# A nanobody against a bacterial DUF1492 protein

The nanobody covered a mostly helical surface of its target, a bacterial DUF1492 domain-containing protein. This surface combined a lysine-rich helix, a leucine patch, an acidic stretch running through a short loop, and a helix with both nonpolar and charged side chains.

Target sequence: MASAKVLYNLEKTMNTYKELKKKLEMLSMSIIKIRPMDGNNNSKITILDKLLEMDDMLDGLDEKEEMLLRLVYLEGTTFEKASSTIGVSRATAFRMRDRAATKIYEMKGRIYVSMPGCV

Starting nanobody: QVQLQESGGGLVQAGGSLRLSCAASEHPLSIAAVGWFRQAPGKEREFVAAISVLRGSTYYADSVKGRFTISRDNAKRTQYLQMSSLKPEDTAVYYCAASYTRKGFSSPDGYNYWGQGTQVTVSS

Computed backbone of the complex, before any changes:
């Protein structure tokens, strides 16, 4: 069973991913029109680097765990609909969310601990 | 609801080239990978190529490596399959697909959205 802190970290992580994907899409559309003269390319590169880091984190999950998180937190489906889509019971989907949340929490802890200069 | 629409199929001579396009009506934030599959008469649908949406990593079936190139224009929400050195064995209906995960990209079961297909016919 995942703690409230672990689940909060999951929700914050997935909301950040969602917002960055929305922003990247907006910047990509505007780049066609204003490409040479603005800092949008730098912002797009920074956003993309962060999203790639988050995608690498999601790659550390089981396939159905990743599908569940993407459906629920990015598309906004219910756990009932997401569990049906990935072929598990609603109860199993909540256990999968808890496992995925724990994995993400541990991955972020390893990143911070292993970074040079971290205290 | 995502709707995928393929274009660019047709008749081409062996050794020729063809470029397939697949456009999405919208792009759900959840989509992690897009791919191409093909199905010849009397055969099962088989993996051709896939590309991850953010990183752009590409994956190919052994039978098409070196001849086909998958690419994606994220601003246009469009992926492409550039087919070169075509053989009669490449004759099939080609399907575009989109997946919530980069895992299982070579299995049809890993894909959530499918296009209607476009016919590619390679004559000798």
């Amino acid at each position: 069973m995942a703690s409230a802190k672990v689940l909060y970290n999951l929700e914050k992580t997935m909301n950040t991913y969602k917002e960055l994907k929305k922003k990247l899409e907006m910047l990509s559309m505007s780049i066609i029109k204003i490409r040479p003269m603005d800092g949008n390319n730098n912002s797009k590169i920074t956003i993309l680097d962060k999203l790639l880091e988050m995608d690498d984190m999601l790659d550390g999950l089981d396939e159905k765990e990743e599908m569940l998180l993407r459906l629920v937190y990015l598309e906004g489906t219910t756990f009932e609909k997401a569990s049906s889509t990935i072929g598990v019971s609603r109860a199993t989907a909540f256990r999968m969310r808890d496992r995925a949340a724990t994995k993400i929490y541990e991955m972020k802890g390893r990143i911070y601990v292993s970074m040079p200069g971290c205290v | 609801q995502v709707q995928l629409q393929e274009s660019g199929g047709g008749l081409v001579q062996a050794g020729g080239s063809l470029r397939l396009s697949c456009a999405a009506s919208e792009h759900p934030l959840s989509i992690a990978a897009v791919g191409w599959f093909r199905q010849a008469p009397g055969k099962e649908r088989e993996f051709v190529a896939a590309i991850s949406v953010l990183r752009g990593s590409t994956y190919y079936a052994d039978s098409v490596k070196g001849r086909f190139t998958i690419s994606r224009d994220n601003a246009k929400r469009t992926q492409y399959l550039q087919m070169s050195s075509l053989k009669p064995e490449d004759t099939a209906v080609y399907y575009c697909a989109a997946s919530y995960t980069r895992k299982g990209f070579s299995s049809p079961d890993g894909y959530n959205y499918w296009g209607q297909g476009t016919q590619v016919t390679v004559s000798s």

Both chains were numbered sequentially, without an antibody numbering scheme. All structures and binding outcomes came from computation, and none was measured. Each candidate added swaps to the current lead, initially the starting nanobody, and was compared with it.

## The CDR1 edge and the leucine patch

The first candidate, S30Y in CDR1 with G104N in CDR3, left computed binding about unchanged. The binder's Ser30 had hydrogen-bonded to target Glu75 through both side chain and backbone. Tyrosine lost those bonds but still lay against target Arg70 and Glu75, while Asn104 made no lasting contact. A new hydrogen bond from binder His27 to target Glu25 may have compensated. The swaps were not kept.

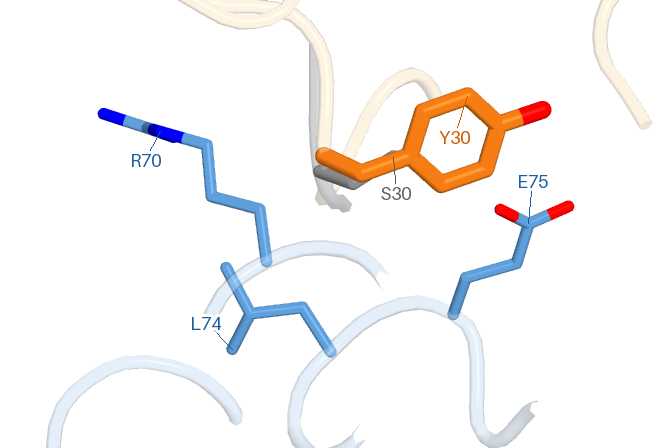
S30Y beside target Arg70, Leu74 and Glu75, with the old side chain gray, the new one orange and target residues blue. These views use one predicted model apiece and draw its polar contacts as dashes; some don't hold up in repeat predictions, and the text doesn't count them.

With L54F in CDR2 and T101V in CDR3, the modelled interface deteriorated sharply. The binder's Leu54 had rested on target Leu48, Leu51, Leu52 and Asp55, and its Thr101 had hydrogen-bonded to target Glu66. Phenylalanine is bulkier than leucine, and valine lacks threonine's hydroxyl. Either could have mattered, but the candidate could not be placed reliably, and it was dropped.

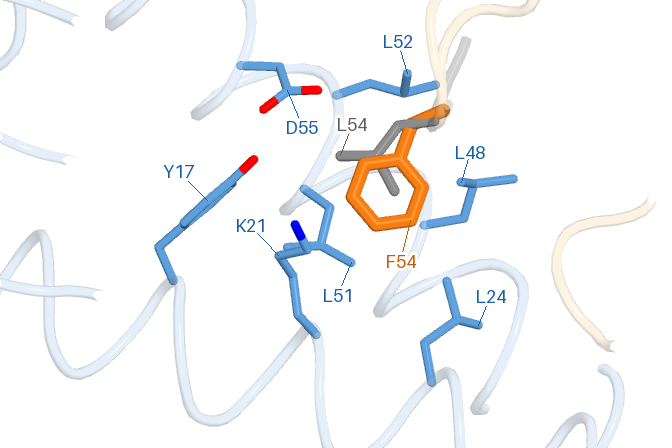
L54F among target Leu48, Leu51, Leu52 and Asp55.

## CDR3 along the acidic stretch

Combining A32W in CDR1 with Y100Q and K103R in CDR3 was predicted to be very harmful, and the lead stayed. The binder's Lys103 had formed salt bridges with target Asp59 and Glu66 and hydrogen bonds to the backbone of Leu58 and Leu61. Arginine's broader tip may have fitted that site poorly. However, glutamine also removed the ring lying on target Met67 and Leu71, and tryptophan added bulk near Arg70. No dependable pose emerged to separate these effects.

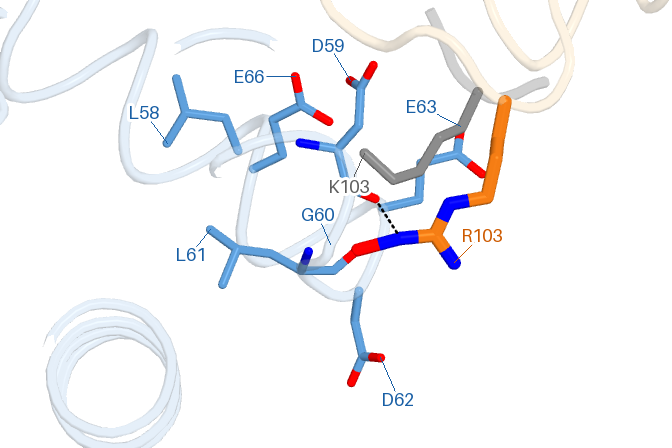
K103R near target Leu58, Asp59, Leu61 and Glu66.

Computed binding fell steeply with Y100E, R102Y and K103H, which were discarded. The binder's Arg102 had paired with target Asp56 and Asp59, next to Lys103. This candidate removed both positive charges and put a carboxylate at a nonpolar contact, probably a poor match for an acidic surface. Its binding geometry remained unresolved.

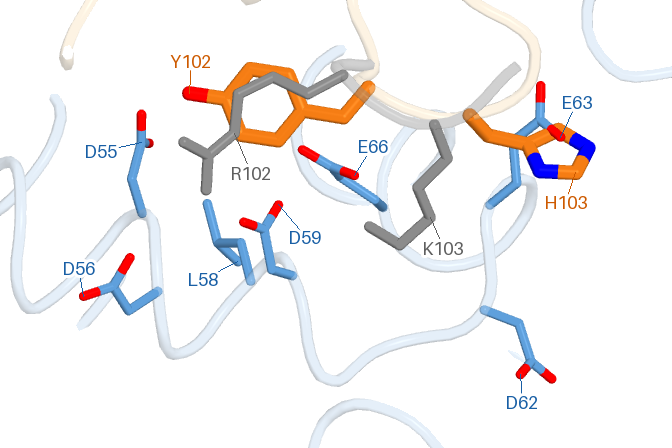
K103H and R102Y laid onto the earlier design's pose, near target Asp55, Asp56, Asp59 and Glu66.

The CDR3 pair T101N and N112V ranked worse and was not retained. The binder's Asn101 still touched target Glu63 and Met67 but lacked threonine's hydrogen bond to Glu66. Nearby, binder Lys103 lost its bonds to Asp59 and the Leu58 backbone. Val112 gained contact with target Thr85, apparently too little to offset the disturbed polar network.

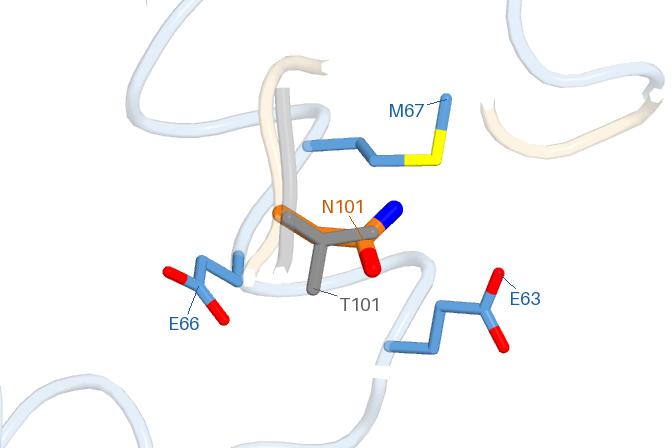
T101N beside target Glu63, Glu66 and Met67.

Y100L and R102S, both in CDR3, made the modelled interaction stronger, and this candidate became the current lead. The binder's Leu100 preserved tyrosine's contacts with target Met67 and Leu71 and also leaned on Arg70. Ser102 gave up arginine's salt bridges but hydrogen-bonded to target Asp59 and Glu66, and binder Tyr113 gained a hydrogen bond to Glu75. Smaller side chains may have seated the loop more comfortably, although neither swap was tested alone.

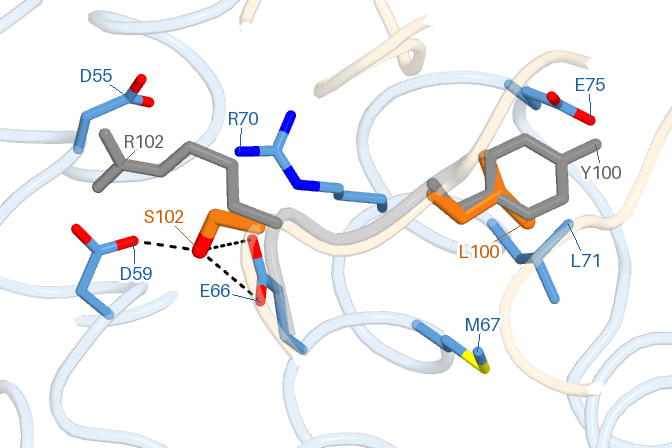
Y100L and R102S with target Asp59, Glu66, Met67, Arg70 and Leu71.

## CDR2 and the lysine-rich helix

Computed binding went up with the CDR2 swaps V53D and L54I, and both were carried forward. The binder's Val53 had made no persistent contact, whereas Asp53 formed a salt bridge with target Lys21. Leu54 had by then been touching target Tyr17, Leu48 and Leu51, while Ile54 settled against Lys21, Leu51, Leu52 and Asp55. The pair plausibly gained by matching a positive charge while keeping the leucine patch covered.

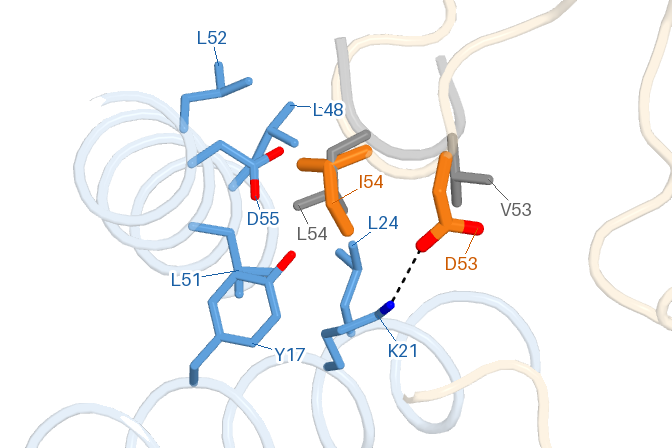
L54I and V53D near target Lys21, Leu51, Leu52 and Asp55.

A candidate with P28T and A33V in CDR1 and S106L in CDR3 ranked better and took over as the current lead. Binder position 28 only grazed target Lys21 before and after, and the other two positions had no stable target contact. Binder Ala32 came to rest on target Arg70, but the contacts did not really explain the gain. An effect on loop shape was possible.

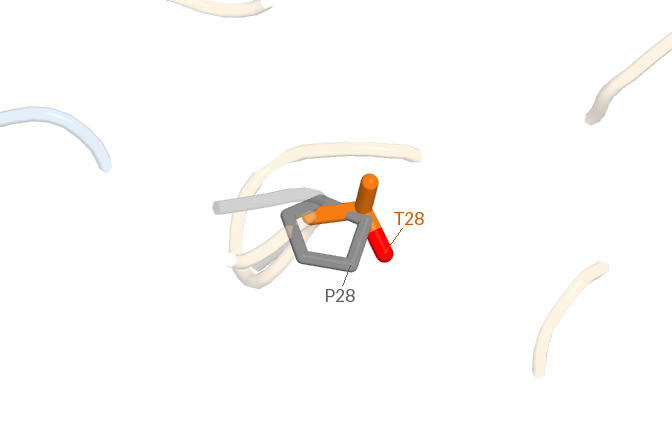
P28T, with no target residue close enough to be drawn.

L29F in CDR1 together with I54F weakened the modelled interaction, so neither was adopted. The binder's Phe29 reproduced leucine's contacts with target Lys18, Lys21 and Lys22. Phe54 stayed on Lys21 and Leu51 but traded Leu52 and Asp55 for Leu24. As with the earlier phenylalanine here, a ring may have suited the patch less well, though it was again accompanied by another swap.

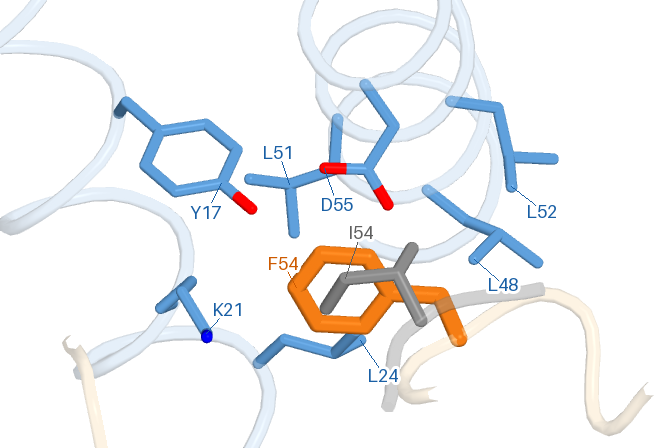
I54F among target Lys21, Leu24, Leu51, Leu52 and Asp55.

## The CDR3 network and its neighbours

The modelled interface became much poorer with L100F and T101K, and the current lead stood. The binder's Phe100 kept the contacts with target Met67 and Leu71 and added Arg70, much as the original tyrosine had lain there. Lys101 formed a salt bridge with target Glu63 but lost threonine's bond to Glu66, while binder Lys103 lost contact with Leu58, Asp59 and Asp62. The long side chain at 101 was the likelier culprit, since an aromatic ring had fitted at 100 before.

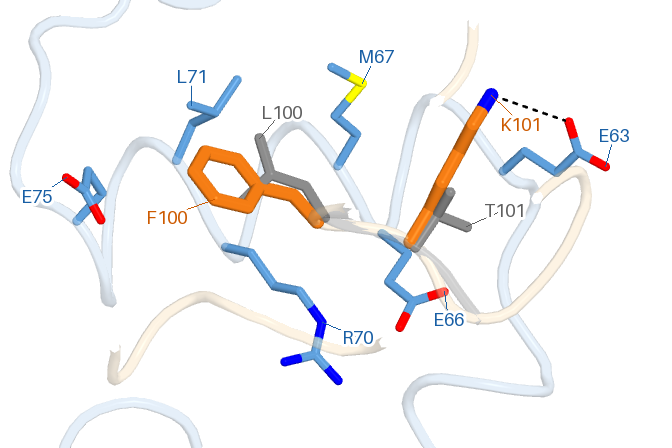
L100F and T101K near target Glu63, Glu66, Met67, Arg70 and Leu71.

T28F, S30T and K103V sent computed binding far down and were set aside. The binder's Val103 merely brushed target Glu63, losing lysine's salt bridge to Glu66 and its hydrogen bonds to the target backbone. The whole pose moved. Phe28 gained a backbone hydrogen bond to target Lys21, but Thr30 lacked serine's bonds to Arg70 and Glu75. Removing the lysine's charged tip probably accounted for much of the loss.

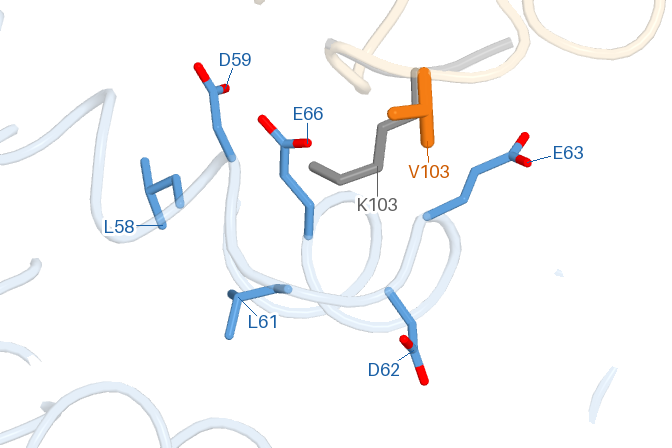
K103V beside target Leu58, Asp59, Leu61, Glu63 and Glu66.

The candidate carrying I31N, I54Y and Y113F ranked far worse, with no trustworthy pose, and was dropped. The binder's Ile31 had bonded to target Lys21 through its backbone, which asparagine could in principle preserve. Tyr54 put another ring at the leucine patch, and Phe113 lacked the hydroxyl that had reached target Glu75. Their individual effects were unknown.

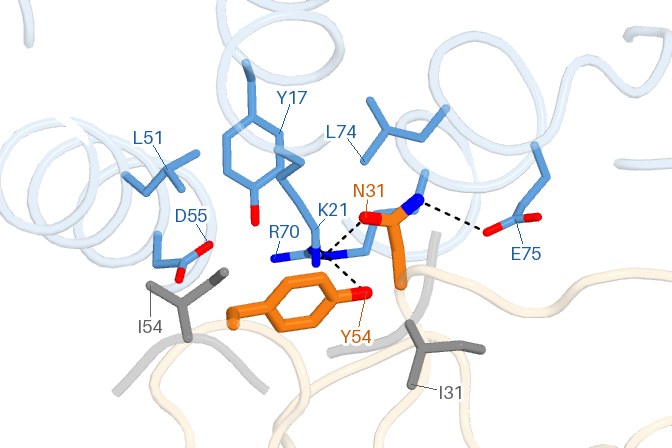
I54Y and I31N near target Tyr17, Lys21, Leu51 and Asp55.

A large loss in predicted binding followed I31P and L100E, and neither was kept. Proline restricts the backbone and may have disturbed the bond from binder position 31 to target Lys21. Glutamate again placed a charge where a nonpolar side chain had covered target Met67 and Leu71. Both explanations were tentative because the complex could not be modelled with confidence.

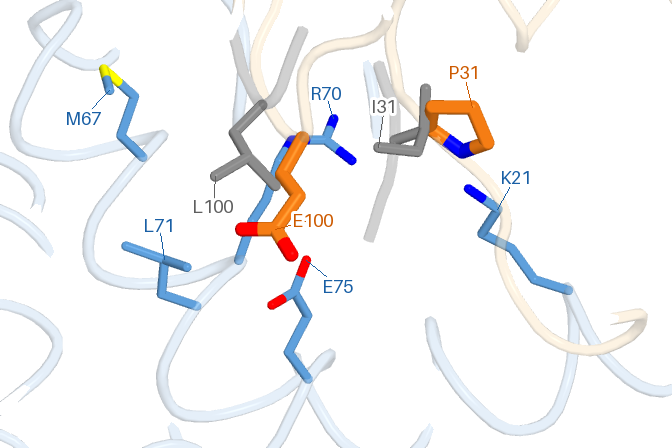
L100E and I31P laid onto the earlier design's pose, near target Lys21, Met67 and Leu71.

R55K, K103Y and N112W together were predicted to do severe harm and were rejected. The binder's Arg55 in CDR2 had bridged target Asp56 and Asp59, which lysine might do less readily. Tyr103 removed the positive charge facing Glu66, and Trp112 added bulk at the margin of Met67. No convincing pose was found, consistent with the other poor predictions for candidates lacking Lys103.

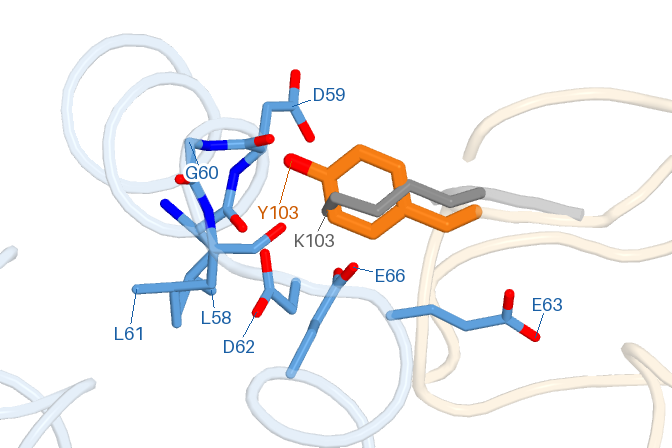
K103Y laid onto the earlier design's pose, near target Leu58, Asp59, Leu61 and Glu66.

With A32N and T101R, the modelled interaction got much weaker, leaving the current lead in place. The binder's Asn32 added a hydrogen bond to target Glu66, and Arg101 formed a salt bridge with Glu63. Yet threonine's bond to Glu66 disappeared, and binder Lys103 let go of the Leu58 and Asp59 backbone. As with asparagine and lysine, a larger residue at 101 seemed to unsettle Lys103.

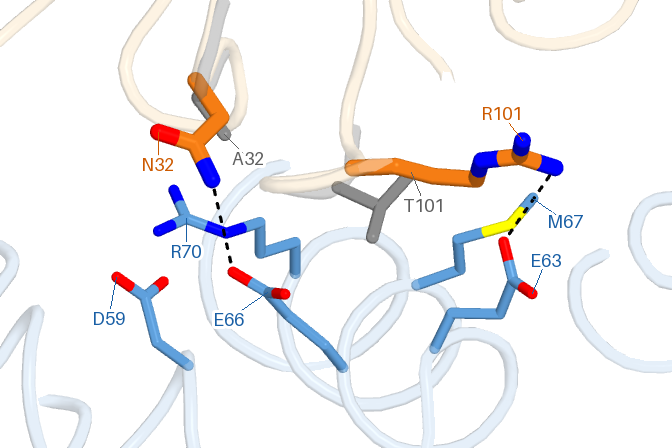
T101R and A32N near target Asp59, Glu63, Glu66 and Arg70.

## The CDR2 tip

D53S and I54T lowered computed binding greatly and were not carried forward. The binder's Ser53 reduced the salt bridge with target Lys21 to a hydrogen bond. Thr54 hydrogen-bonded to target Asp55 but no longer touched Lys21 or Leu52, and binder Arg55 lost its salt bridge to Asp59. Small polar groups apparently could not replace the charge pairing and nonpolar coverage.

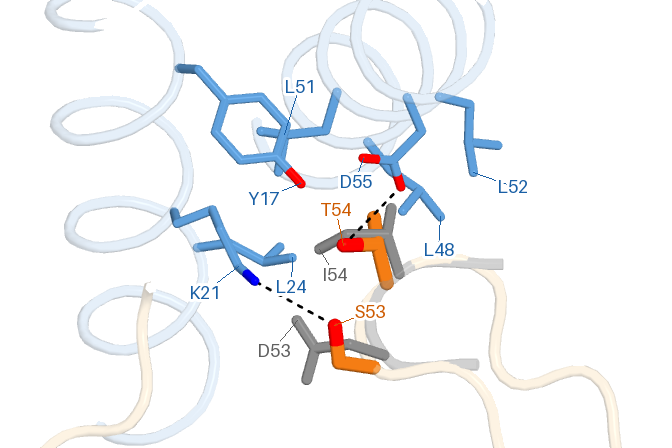
I54T and D53S near target Lys21, Leu51, Leu52 and Asp55.

## The resulting interface

The best design overall carried P28T, A33V, V53D, L54I, Y100L, R102S and S106L. It ranked far better than the start, and its interface was predicted with confidence.

Final nanobody: QVQLQESGGGLVQAGGSLRLSCAASEHTLSIAVVGWFRQAPGKEREFVAAISDIRGSTYYADSVKGRFTISRDNAKRTQYLQMSSLKPEDTAVYYCAASLTSKGFLSPDGYNYWGQGTQVTVSS

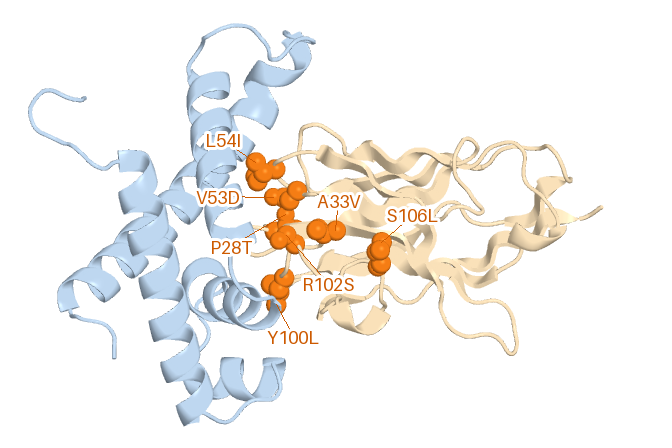
The whole final complex, with the target pale blue, the binder pale orange and side chains that differ from the start as orange spheres.

The predictions favored a binder that reached into the target's acidic stretch with Lys103, supported by small hydroxyl-bearing residues at 101 and 102. They favored medium-sized aliphatic side chains at binder position 100, over target Met67 and Leu71, and at 54, over Leu51 and Leu52. Binder Asp53 matched target Lys21, and Arg55 matched Asp56 and Asp59. At the edges, binder Leu29 lay along the lysine-rich helix, His27 and framework Arg77 engaged target Glu25, and Ser30 and Tyr113 bonded to Glu75.

The predictions argued against replacing Lys103 or Thr101, putting glutamate or glutamine at 100, and placing an aromatic or polar residue at 54. Because the swaps always came in groups, these preferences were inferred from recurring patterns. New salt bridges to target Glu63 brought no predicted net benefit when the network around binder Lys103 was disrupted.